Client: The target is a bacterial AAA family ATPase, or possibly one domain of it: MTSQTSPRRTRVVCLEGPSAVGKTTLAAELARTSGALIVPELDASGAPAVAESARWFVDRHASQWQRARTLALKAALVVLDGDPFKGLWYNWVYAADGWPRVDVVAPLYRSHLAQGTVDFPDLYVVLAASEAQLRQRGADDLTRTRRTFESHLRLVGPLQRYFEALAAADPERVLMLDTSAPDALAAAVLTSLERLPPGALDGERLFEVMVTWVGAHDPARKAFL
The starting minibinder is: MSKEEQKKYAKNLQKELKKRLEKNKDKLSEEDKKVGKEFIESLLDMVDGKISPVDSQEGLKSFFAILKRIFGMSKEESEEILKKLRKK

Backbone model:
């Protein structure tokens, strides 16, 4: 219809899911099939003690968001391997292990949101697998201890509930994918990206919705509260 | 500005941004140094008109935030850079 040459709008997709769910495989497939550039998962080496870690992680997840924005200058699709807002749900799940709670983490994110140094991706792709599938895949990973693996299983349910709540607040933001058919995942992501509505996300509003949700829900409890 | 003039401006800007990144490096995390390096490397692609992420509100905010936080630029400097690099 229009003949004018316009720059393509870049999309930022964030991949999430429990360990061994297939995030890295999907990222690699998107890079091969669509030329996507990848921001890899944050390297946590050098992090301070858990109880004092909130600013260190929030600042570096914001930097990963900004890194995605720099890669967006040269690619139509950028993949974030890990949620810039991980400090909301990860710290919520593991608060009993000493991770700083939302009342410590949220002000740090608010500062970044106000400055434009972090925002929500265009699409979350949340990869799911049953506990049985994760146990099978984890058993094939000889680098994990049993205690570490059981700790990671504690994340599976709460992570899903967090992203279901985010989807309830912004349904176009979240794509839940079952990893039982791995060959079709990249196509499903690209199809969802084509259907994203135009229009700006109000990231500060969405953030406050999720802060309120995290404060109202116990990660150990399946809740319809 | 012509496309050729914009490319020359972008190349000169790359030199200036490299100097600012070096000046600020002791205050930056390794992640922020990567942000700065990748931003510098991408300026010519932006001028070529292949991709223009600053045509969204998110892209614009991030562009200004990077220039300010990584490179120490004022709002006025950042606005001038955007004006010169923007395709119009």
């Amino acid at each position: 219809m229009t003949s004018q040459t316009s720059p393509r709008r870049t999309r930022v997709v964030c991949l999430e899911g429990p360990s061994a769910v297939g995030k890295t495989t999907l990222a690699a497939e998107l890079a091969r099939t669509s030329g996507a550039l990848i921001v890899p998962e944050l390297d946590a080496s050098g992090a301070p003690a858990v109880a004092e870690s909130a600013r260190w992680f929030v600042d570096r997840h914001a930097s990963q968001w900004q890194r995605a924005r720099t890669l967006a200058l040269k690619a139509a699709l950028v993949v974030l391997d890990g949620d810039p807002f991980k400090g909301l749900w990860y710290n919520w799940v593991y608060a009993a292990d000493g991770w700083p709670r939302v009342d410590v983490v949220a002000p740090l994110y608010r500062s970044h949101l106000a400055q434009g140094t972090v925002d929500f991706p265009d699409l979350y792709v949340v990869l799911a697998a049953s506990e049985a599938q994760l146990r099978q895949r984890g058993a094939d990973d000889l680098t994990r201890t049993r205690r570490t693996f059981e700790s990671h299983l504690r994340l599976v349910g709460p992570l899903q509930r967090y992203f279901e709540a985010l989807a309830a607040a912004d349904p176009e933001r979240v794509l839940m994918l079952d990893t039982s058919a791995p060959d079709a995942l990249a196509a499903a992501v690209l199809t969802s990206l084509e259907r994203l509505p135009p229009g700006a996300l109000d990231g500060e509003r969405l953030f406050e919705v999720m802060v309120t949700w995290v404060g109202a829900h116990d990660p150990a409890r399946k809740a319809f509260l | 500005m012509s496309k050729e003039e914009q490319k020359k401006y972008a190349k000169n800007l790359q030199k200036e941004l490299k100097k600012r990144l070096e000046k600020n490096k002791d205050k930056l995390s390794e992640e922020d140094k990567k942000v700065g390096k990748e931003f510098i490397e991408s300026l010519l692609d932006m001028v070529d008109g292949k991709i223009s992420p600053v045509d969204s509100q998110e892209g614009l905010k991030s562009f200004f935030a990077i220039l300010k936080r990584i490179f120490g630029m004022s709002k006025e400097e950042s606005e001038e850079i955007l004006k010169k690099l923007r395709k119009k």

Consultant: All structures and binding outcomes here are computed predictions, not measurements.

Client: Could isoleucine in place of the binder's Val35 give it a tighter hold on the target?

Consultant: No, the predicted hold is looser. Val35, in the binder's second helix, rests against the target's Gln66 and Arg67. Isoleucine keeps Arg67 but trades Gln66 for Ser63, and the binder's Glu31 loses its salt bridge to the target's Arg60. The extra bulk may nudge the helix out of position.

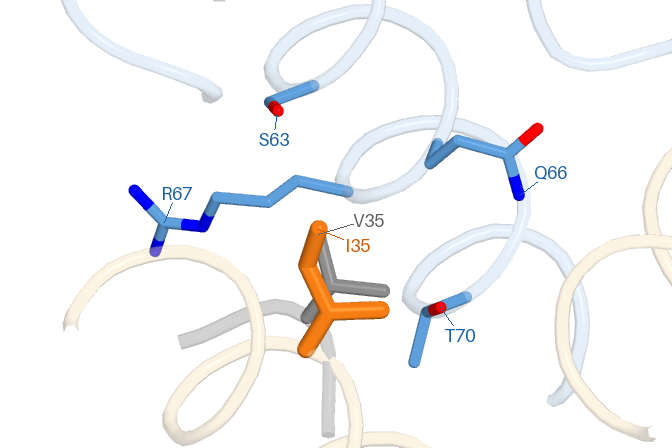
Isoleucine in place of Val35 near the target's Ser63, Gln66 and Arg67, with the old side chain gray, the new one orange and target residues blue. Dashes in these pictures mark polar contacts in a single prediction; the text goes by what most predictions agree on, which may be fewer bonds.

Client: Rate this variant as positive, negative or null for affinity: isoleucine in place of Glu31, tryptophan in place of Gln57, glycine in place of Glu58 and serine in place of Arg69.

Consultant: Strongly negative, most likely, with no reliable binding arrangement predicted. In the starting design, Glu31 pairs with the target's Arg60, and the binder's Arg69, in the third helix, hydrogen bonds to the target's Gln66. Isoleucine cannot form that salt bridge, and serine has far less reach than arginine. The binder's Gln57 and Glu58 make little or no contact, but the blame cannot be divided.

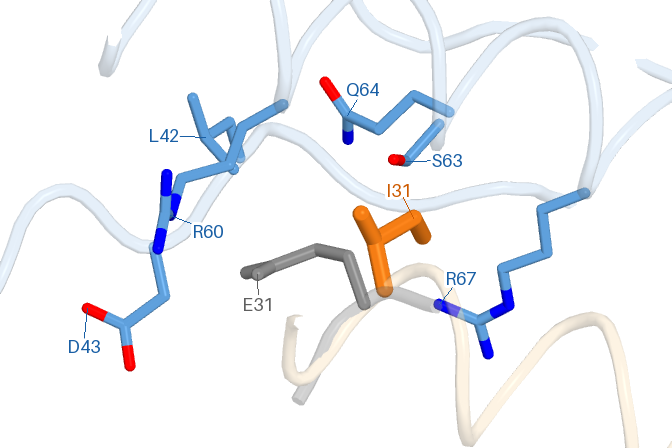
Isoleucine in place of Glu31, overlaid on the earlier pose near the target's Leu42, Arg60 and Ser63.

Client: Is aspartate in place of Glu38 likely to hurt the interaction?

Consultant: Yes, it is predicted to hurt badly. Both side chains, on the second helix, form a salt bridge with the target's Arg67 and lie against its Leu71, so the contacts do not explain the drop. Aspartate is one carbon shorter and may reach those partners less comfortably.

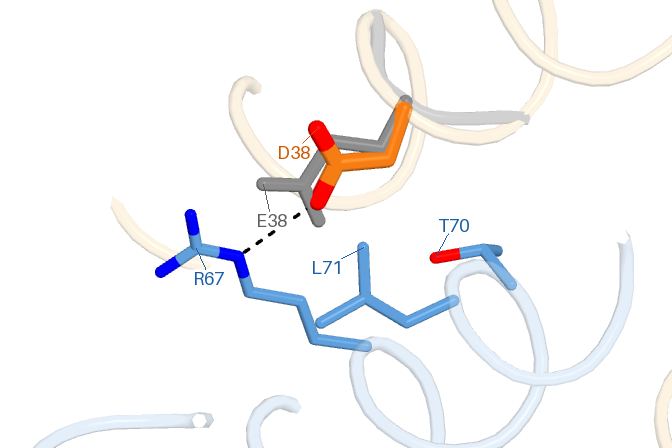
Aspartate in place of Glu38 near the target's Arg67, Thr70 and Leu71.

Client: Does arginine in place of Ser42 weaken or strengthen binding?

Consultant: It greatly weakens predicted binding, and the binder finds no convincing placement. Ser42, a turn along from Glu38, sits against the target's Leu73. A long, positive side chain may be hard to accommodate there in this version of the binder.

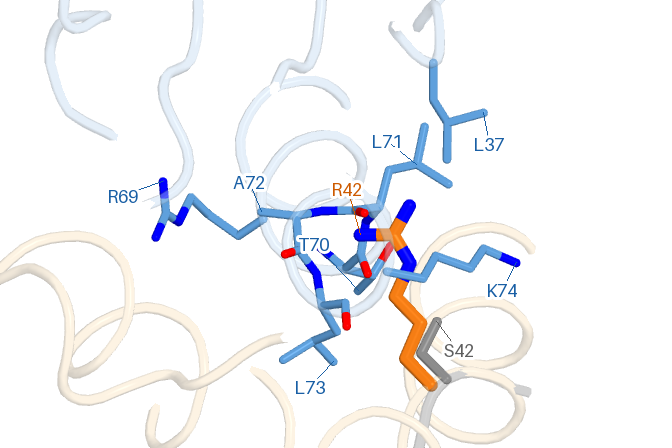
Arginine in place of Ser42, overlaid on the earlier pose near the target's Thr70, Leu73 and Lys74.

Client: Could methionine in place of Glu38 tighten the hold?

Consultant: No, a looser hold is expected. Methionine lies along the target's Arg67, Thr70 and Leu71 but cannot form a salt bridge. The binder's Glu31 switches from the target's Arg60 to Arg67, and the binder's Glu41 pairs with the target's Lys74, without making up the loss. Methionine costs less than aspartate, which suggests that length matters here as well as charge.

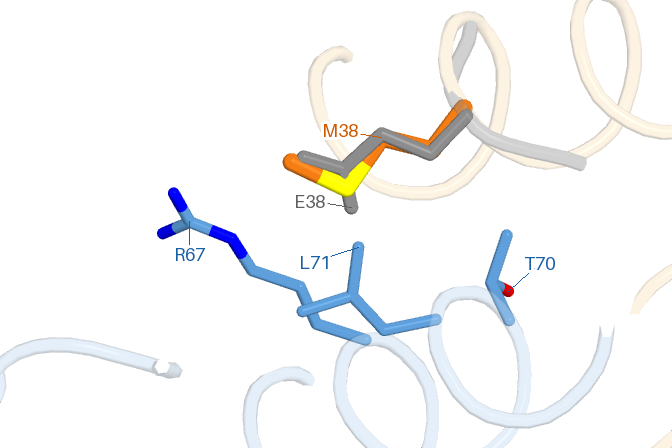
Methionine in place of Glu38 near the target's Arg67, Thr70 and Leu71.

Client: How would you rate histidine in place of the binder's Arg69 for affinity?

Consultant: Very negative, most likely. The hydrogen bond to the target's Gln66 goes, and the binder is modelled in a different position, where histidine only grazes the target's Arg154. Shorter and mostly uncharged, histidine seems a poor substitute for arginine's far-reaching hydrogen bond donors.

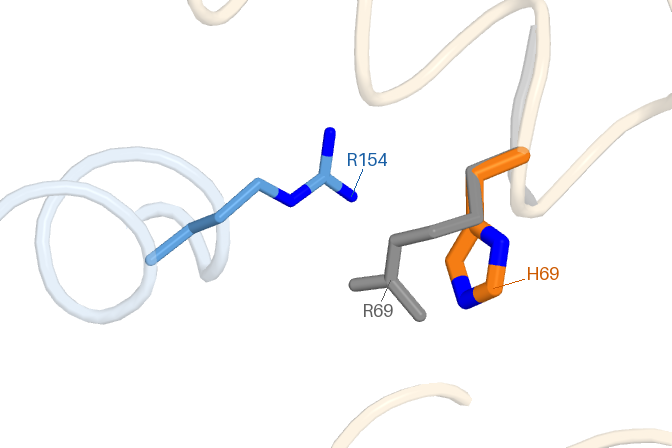
Histidine in place of Arg69 near the target's Arg154, with the old binder overlaid on the new pose.

Client: Would arginine in place of Glu31 hurt the interaction?

Consultant: Yes, severely, according to the prediction, which yields no dependable complex. Glu31 lies against the target's Leu42 and pairs with its Arg60. Reversing the charge probably turns that attraction into repulsion.

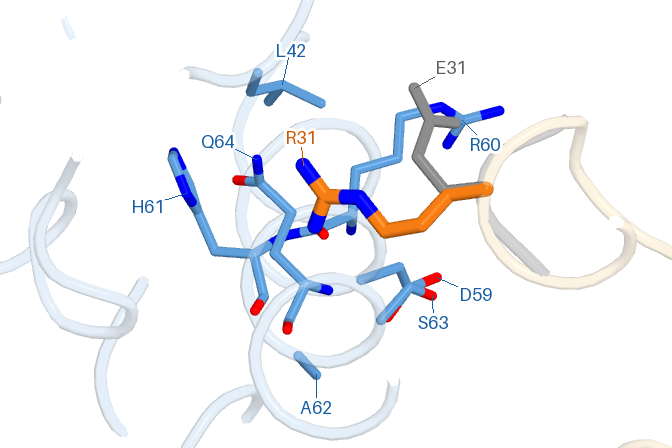
Arginine in place of Glu31, overlaid on the earlier pose near the target's Leu42 and Arg60.

Client: Is binding weakened or strengthened by threonine in place of Ser29, methionine in place of Ile51, serine in place of Pro53 and leucine in place of Ile66?

Consultant: It is predicted to be much weaker. Ile51, in the loop between the binder's second and third helices, nestles against the target's stretch from Leu73 to Ala76, whereas methionine makes no lasting contact. Serine at 53 trades the target's Leu73 for Ala72 and a backbone hydrogen bond to the target's Arg69. Threonine at 29 settles against the target's Arg60, while leucine at 66 only brushes the target's Gln66 and Thr70. Lost loop packing is a plausible cause, though no replacement is isolated.

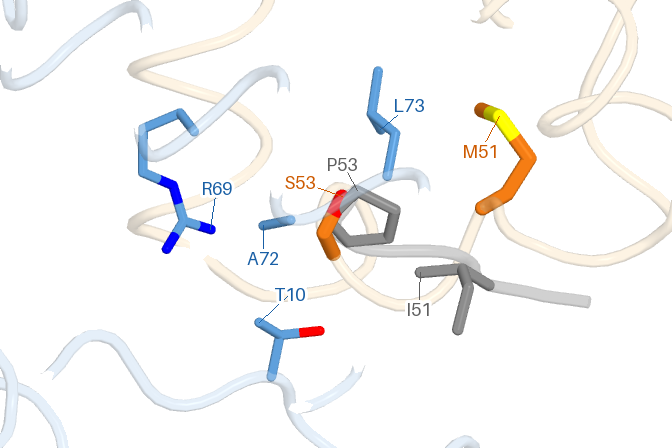
Methionine in place of Ile51 and serine in place of Pro53 near the target's Arg69, Ala72 and Leu73, with the old binder overlaid on the new pose.

Client: Could the hold tighten with tyrosine in place of Phe39, methionine in place of Gln57, glutamine in place of Arg69 and glutamine in place of Met73?

Consultant: No, the computed hold is far looser, with no trustworthy pose. Phe39, in the second helix, covers the target's Thr70 and Leu73, a patch that may not welcome tyrosine's hydroxyl. The binder also gives up its Arg69 again, while its Gln57 and Met73 have no regular target partners to lose. Any of these replacements could contribute.

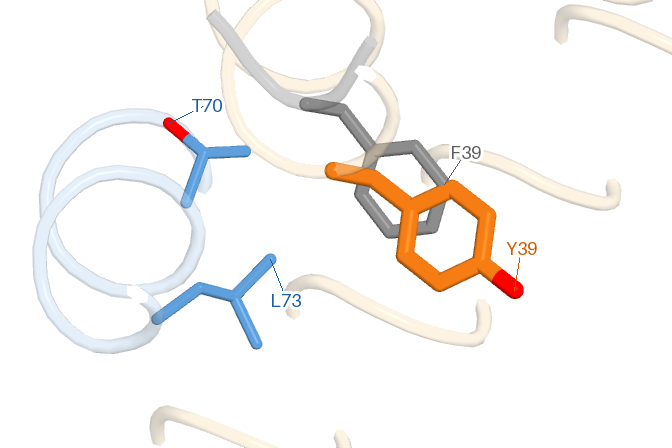
Tyrosine in place of Phe39, overlaid on the earlier pose near the target's Thr70 and Leu73.

Client: Rate lysine in place of Glu31, lysine in place of Glu38, aspartate in place of Glu58 and methionine in place of Lys87 for affinity.

Consultant: Heavily negative, most likely; no clear binding mode emerges. The lysines put positive charge where glutamates pair with the target's Arg60 and Arg67. Repulsion is the natural inference, since the binder's Glu58 scarcely meets the target and its Lys87 makes no stable contact.

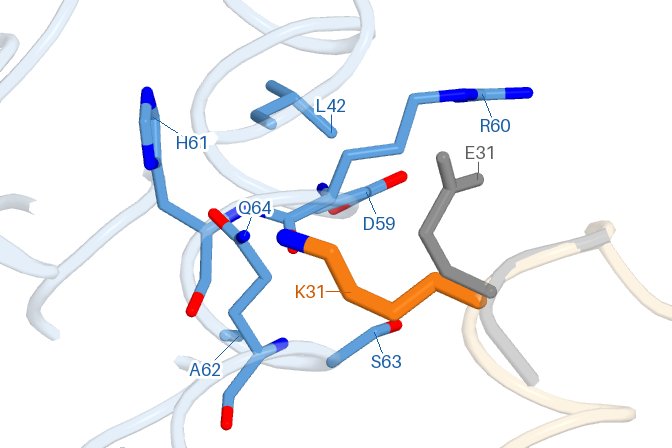
Lysine in place of Glu31, overlaid on the earlier pose near the target's Leu42 and Arg60.

Client: Is the interaction likely to suffer with lysine in place of Glu38, threonine in place of Ser52, serine in place of Asp55 and glycine in place of Ala65?

Consultant: Yes, it is expected to suffer greatly, and the binder's placement becomes uncertain. Lysine again removes the acidic partner of the target's Arg67. In the binder's loop, Ser52 touches the target's Pro7 and Asp55 skims its Pro7 and Arg9, while glycine at 65 may loosen the third helix. The charge reversal is a suspect but is not tested alone.

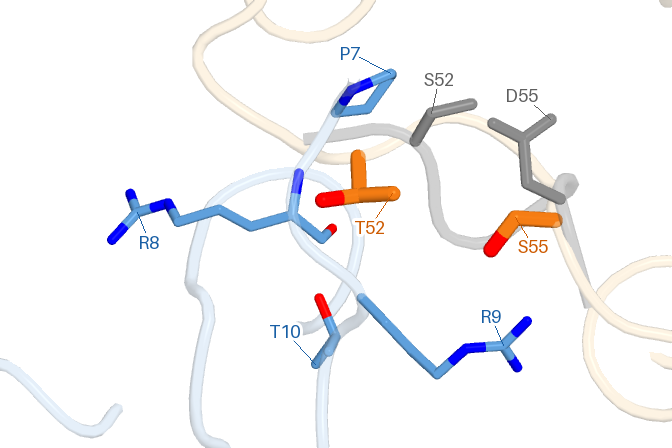
Serine in place of Asp55 and threonine in place of Ser52, overlaid on the earlier pose near the target's Pro7, Arg8 and Arg9.

Client: Does phenylalanine in place of Asp45 weaken or strengthen binding?

Consultant: It strengthens predicted binding, and this variant takes over from the starting design as the running best. Asp45, late in the second helix, rests against the target's Lys74 without forming a salt bridge. Phenylalanine keeps the same partner, and its ring probably offers a better surface for the lysine's long hydrocarbon stem.

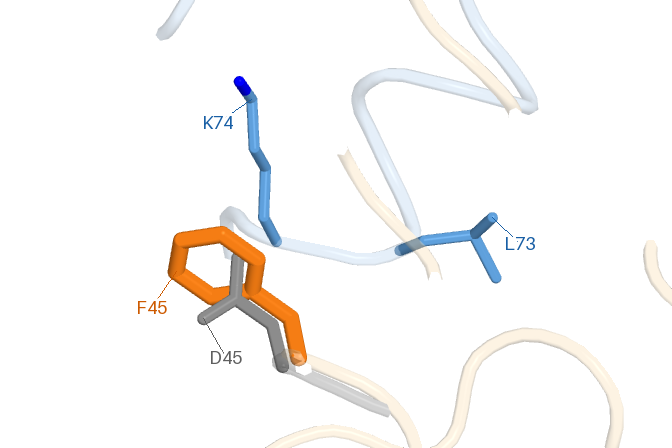
Phenylalanine in place of Asp45 near the target's Leu73 and Lys74.

Client: With Phe45 kept, could alanine in place of Gly59 tighten the hold?

Consultant: No, the modelled hold stays similar, so the running best is unchanged. Either residue, in the third helix, makes only glancing contact with the target's Arg69. Alanine generally favors helices, but no benefit shows here.

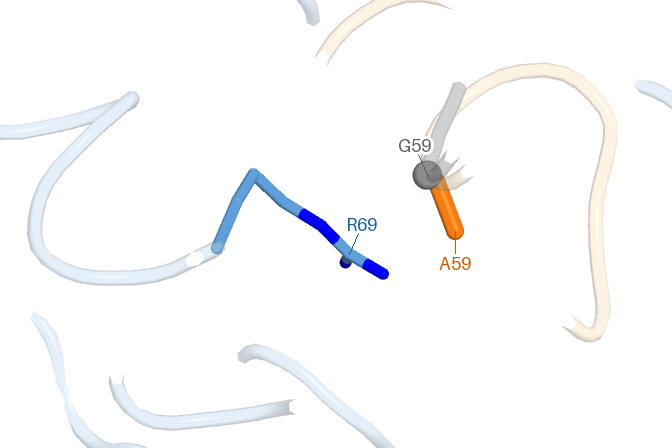
Alanine in place of Gly59 near the target's Arg69.

Client: How does arginine in place of Ser42 rate for affinity with Phe45 present?

Consultant: Sharply negative, most likely, again without a credible pose. In the running best, Ser42 hydrogen bonds to the backbone of the target's Thr70 and touches its Leu73. Arginine may disturb that close fit, and Phe45 is not enough to compensate.

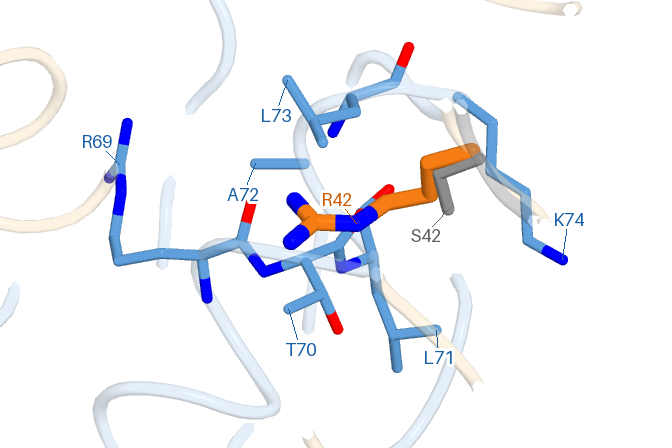
Arginine in place of Ser42, overlaid on the earlier pose near the target's Thr70, Leu71 and Leu73.

Client: Would it hurt the interaction to combine glutamine in place of Asp32, arginine in place of Ser42, serine in place of Glu58 and alanine in place of Gly59?

Consultant: No, it should actually help, by the prediction, and all four are carried into the new running best. Arg42 now hydrogen bonds to the target's Thr70 and lies against its Leu71 and Leu73. The binder's Glu38 also gains a hydrogen bond to Thr70. In the third helix, Glu58 sits against the target's Trp65 and near its like-charged Asp122, whereas serine sheds the charge and hydrogen bonds to the target's Asp119. Gln32 gives up aspartate's hydrogen bond to the target's Ser63, and Ala59 stays peripheral.

Arginine alone is predicted to be harmful and alanine alone neutral, so the gain belongs to the combination. Relieving repulsion at position 58 may let the binder settle in a way that suits Arg42.

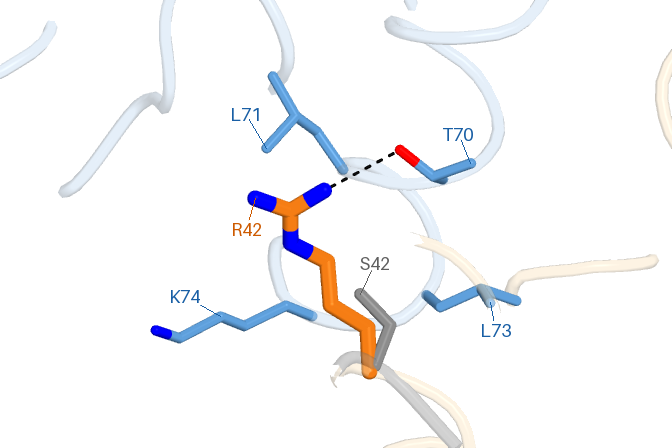
Arginine in place of Ser42 near the target's Thr70, Leu71, Leu73 and Lys74.

Client: Does glycine in place of Ala65 weaken or strengthen binding from there?

Consultant: It weakens it in the prediction, so alanine stays. Ala65, in the third helix, fits against the target's Gly116, while glycine only skims that loop. The binder's Arg69 gains contact with the target's Thr117, but Glu38 loses its hydrogen bond to the target's Thr70. The methyl group probably supplies both packing and helix stability.

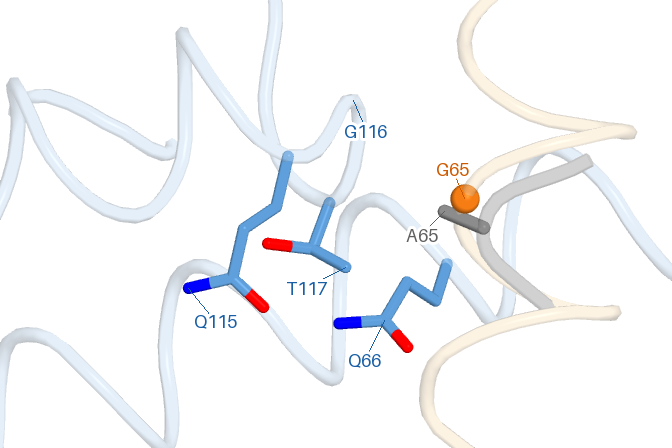
Glycine in place of Ala65 near the target's Gln115, Gly116 and Thr117.

Client: Could alanine in place of Pro53 give a tighter hold?

Consultant: No, the predicted hold is much looser. Pro53 sits against the target's Leu73 and makes a backbone hydrogen bond to the target's Arg69, while alanine hardly reaches either. The binder's Arg42 also loses its hydrogen bond to the target's Thr70, and Ile51 slips off the target's Ala76. Proline's rigid ring probably shapes the loop for these contacts.

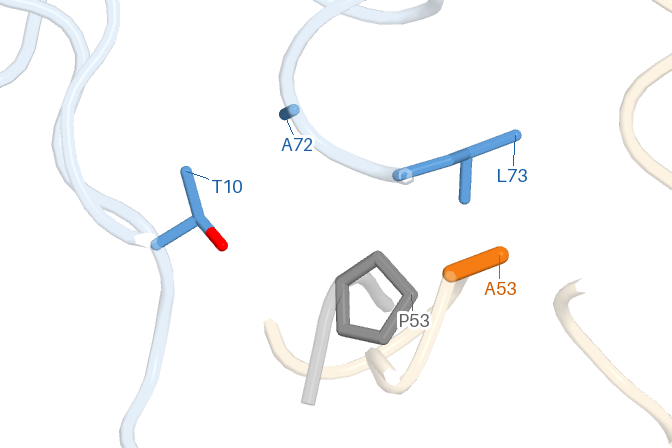
Alanine in place of Pro53 near the target's Thr10, Ala72 and Leu73.

Client: Which design is best overall?

Consultant: The variant carrying Gln32, Arg42, Phe45, Ser58 and Ala59, which is predicted to bind far better than the start, with a confidently modelled interface: MSKEEQKKYAKNLQKELKKRLEKNKDKLSEEQKKVGKEFIERLLFMVDGKISPVDSQSALKSFFAILKRIFGMSKEESEEILKKLRKK

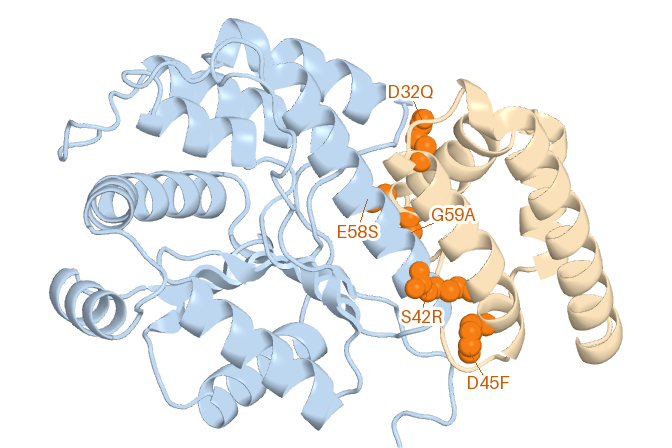
The final complex, with the target pale blue, the binder pale orange and side chains that differ from the start as orange spheres.

Client: What does this target want from a binder?

Consultant: The predictions favor full-length glutamates at binder positions 31 and 38, facing the target's Arg60 and Arg67, with a compact valine at 35 between them. Around the target's Leu73 and Lys74, they favor nonpolar packing from Phe39, Phe45, Ile51 and a rigid Pro53, though Phe39 and Ile51 are only changed in groups. In the final model, the binder's loop also meets the target's Arg8 through backbone hydrogen bonds and its Arg9 through a salt bridge from Asp55.

On the third helix, they favor Ala65 against the target's Gly116 and a long hydrogen bond donor, the binder's Arg69, which now reaches the target's Gln115. Small, uncharged Ser58 near the target's acidic residues and Arg42 against its Thr70 are favored only as part of the combination with Gln32 and Ala59.

They argue against positive charge at 31 or 38, shortening or neutralizing Glu38, isoleucine at 35, alanine at 53, glycine at 65, histidine at 69, and introducing Arg42 on its own.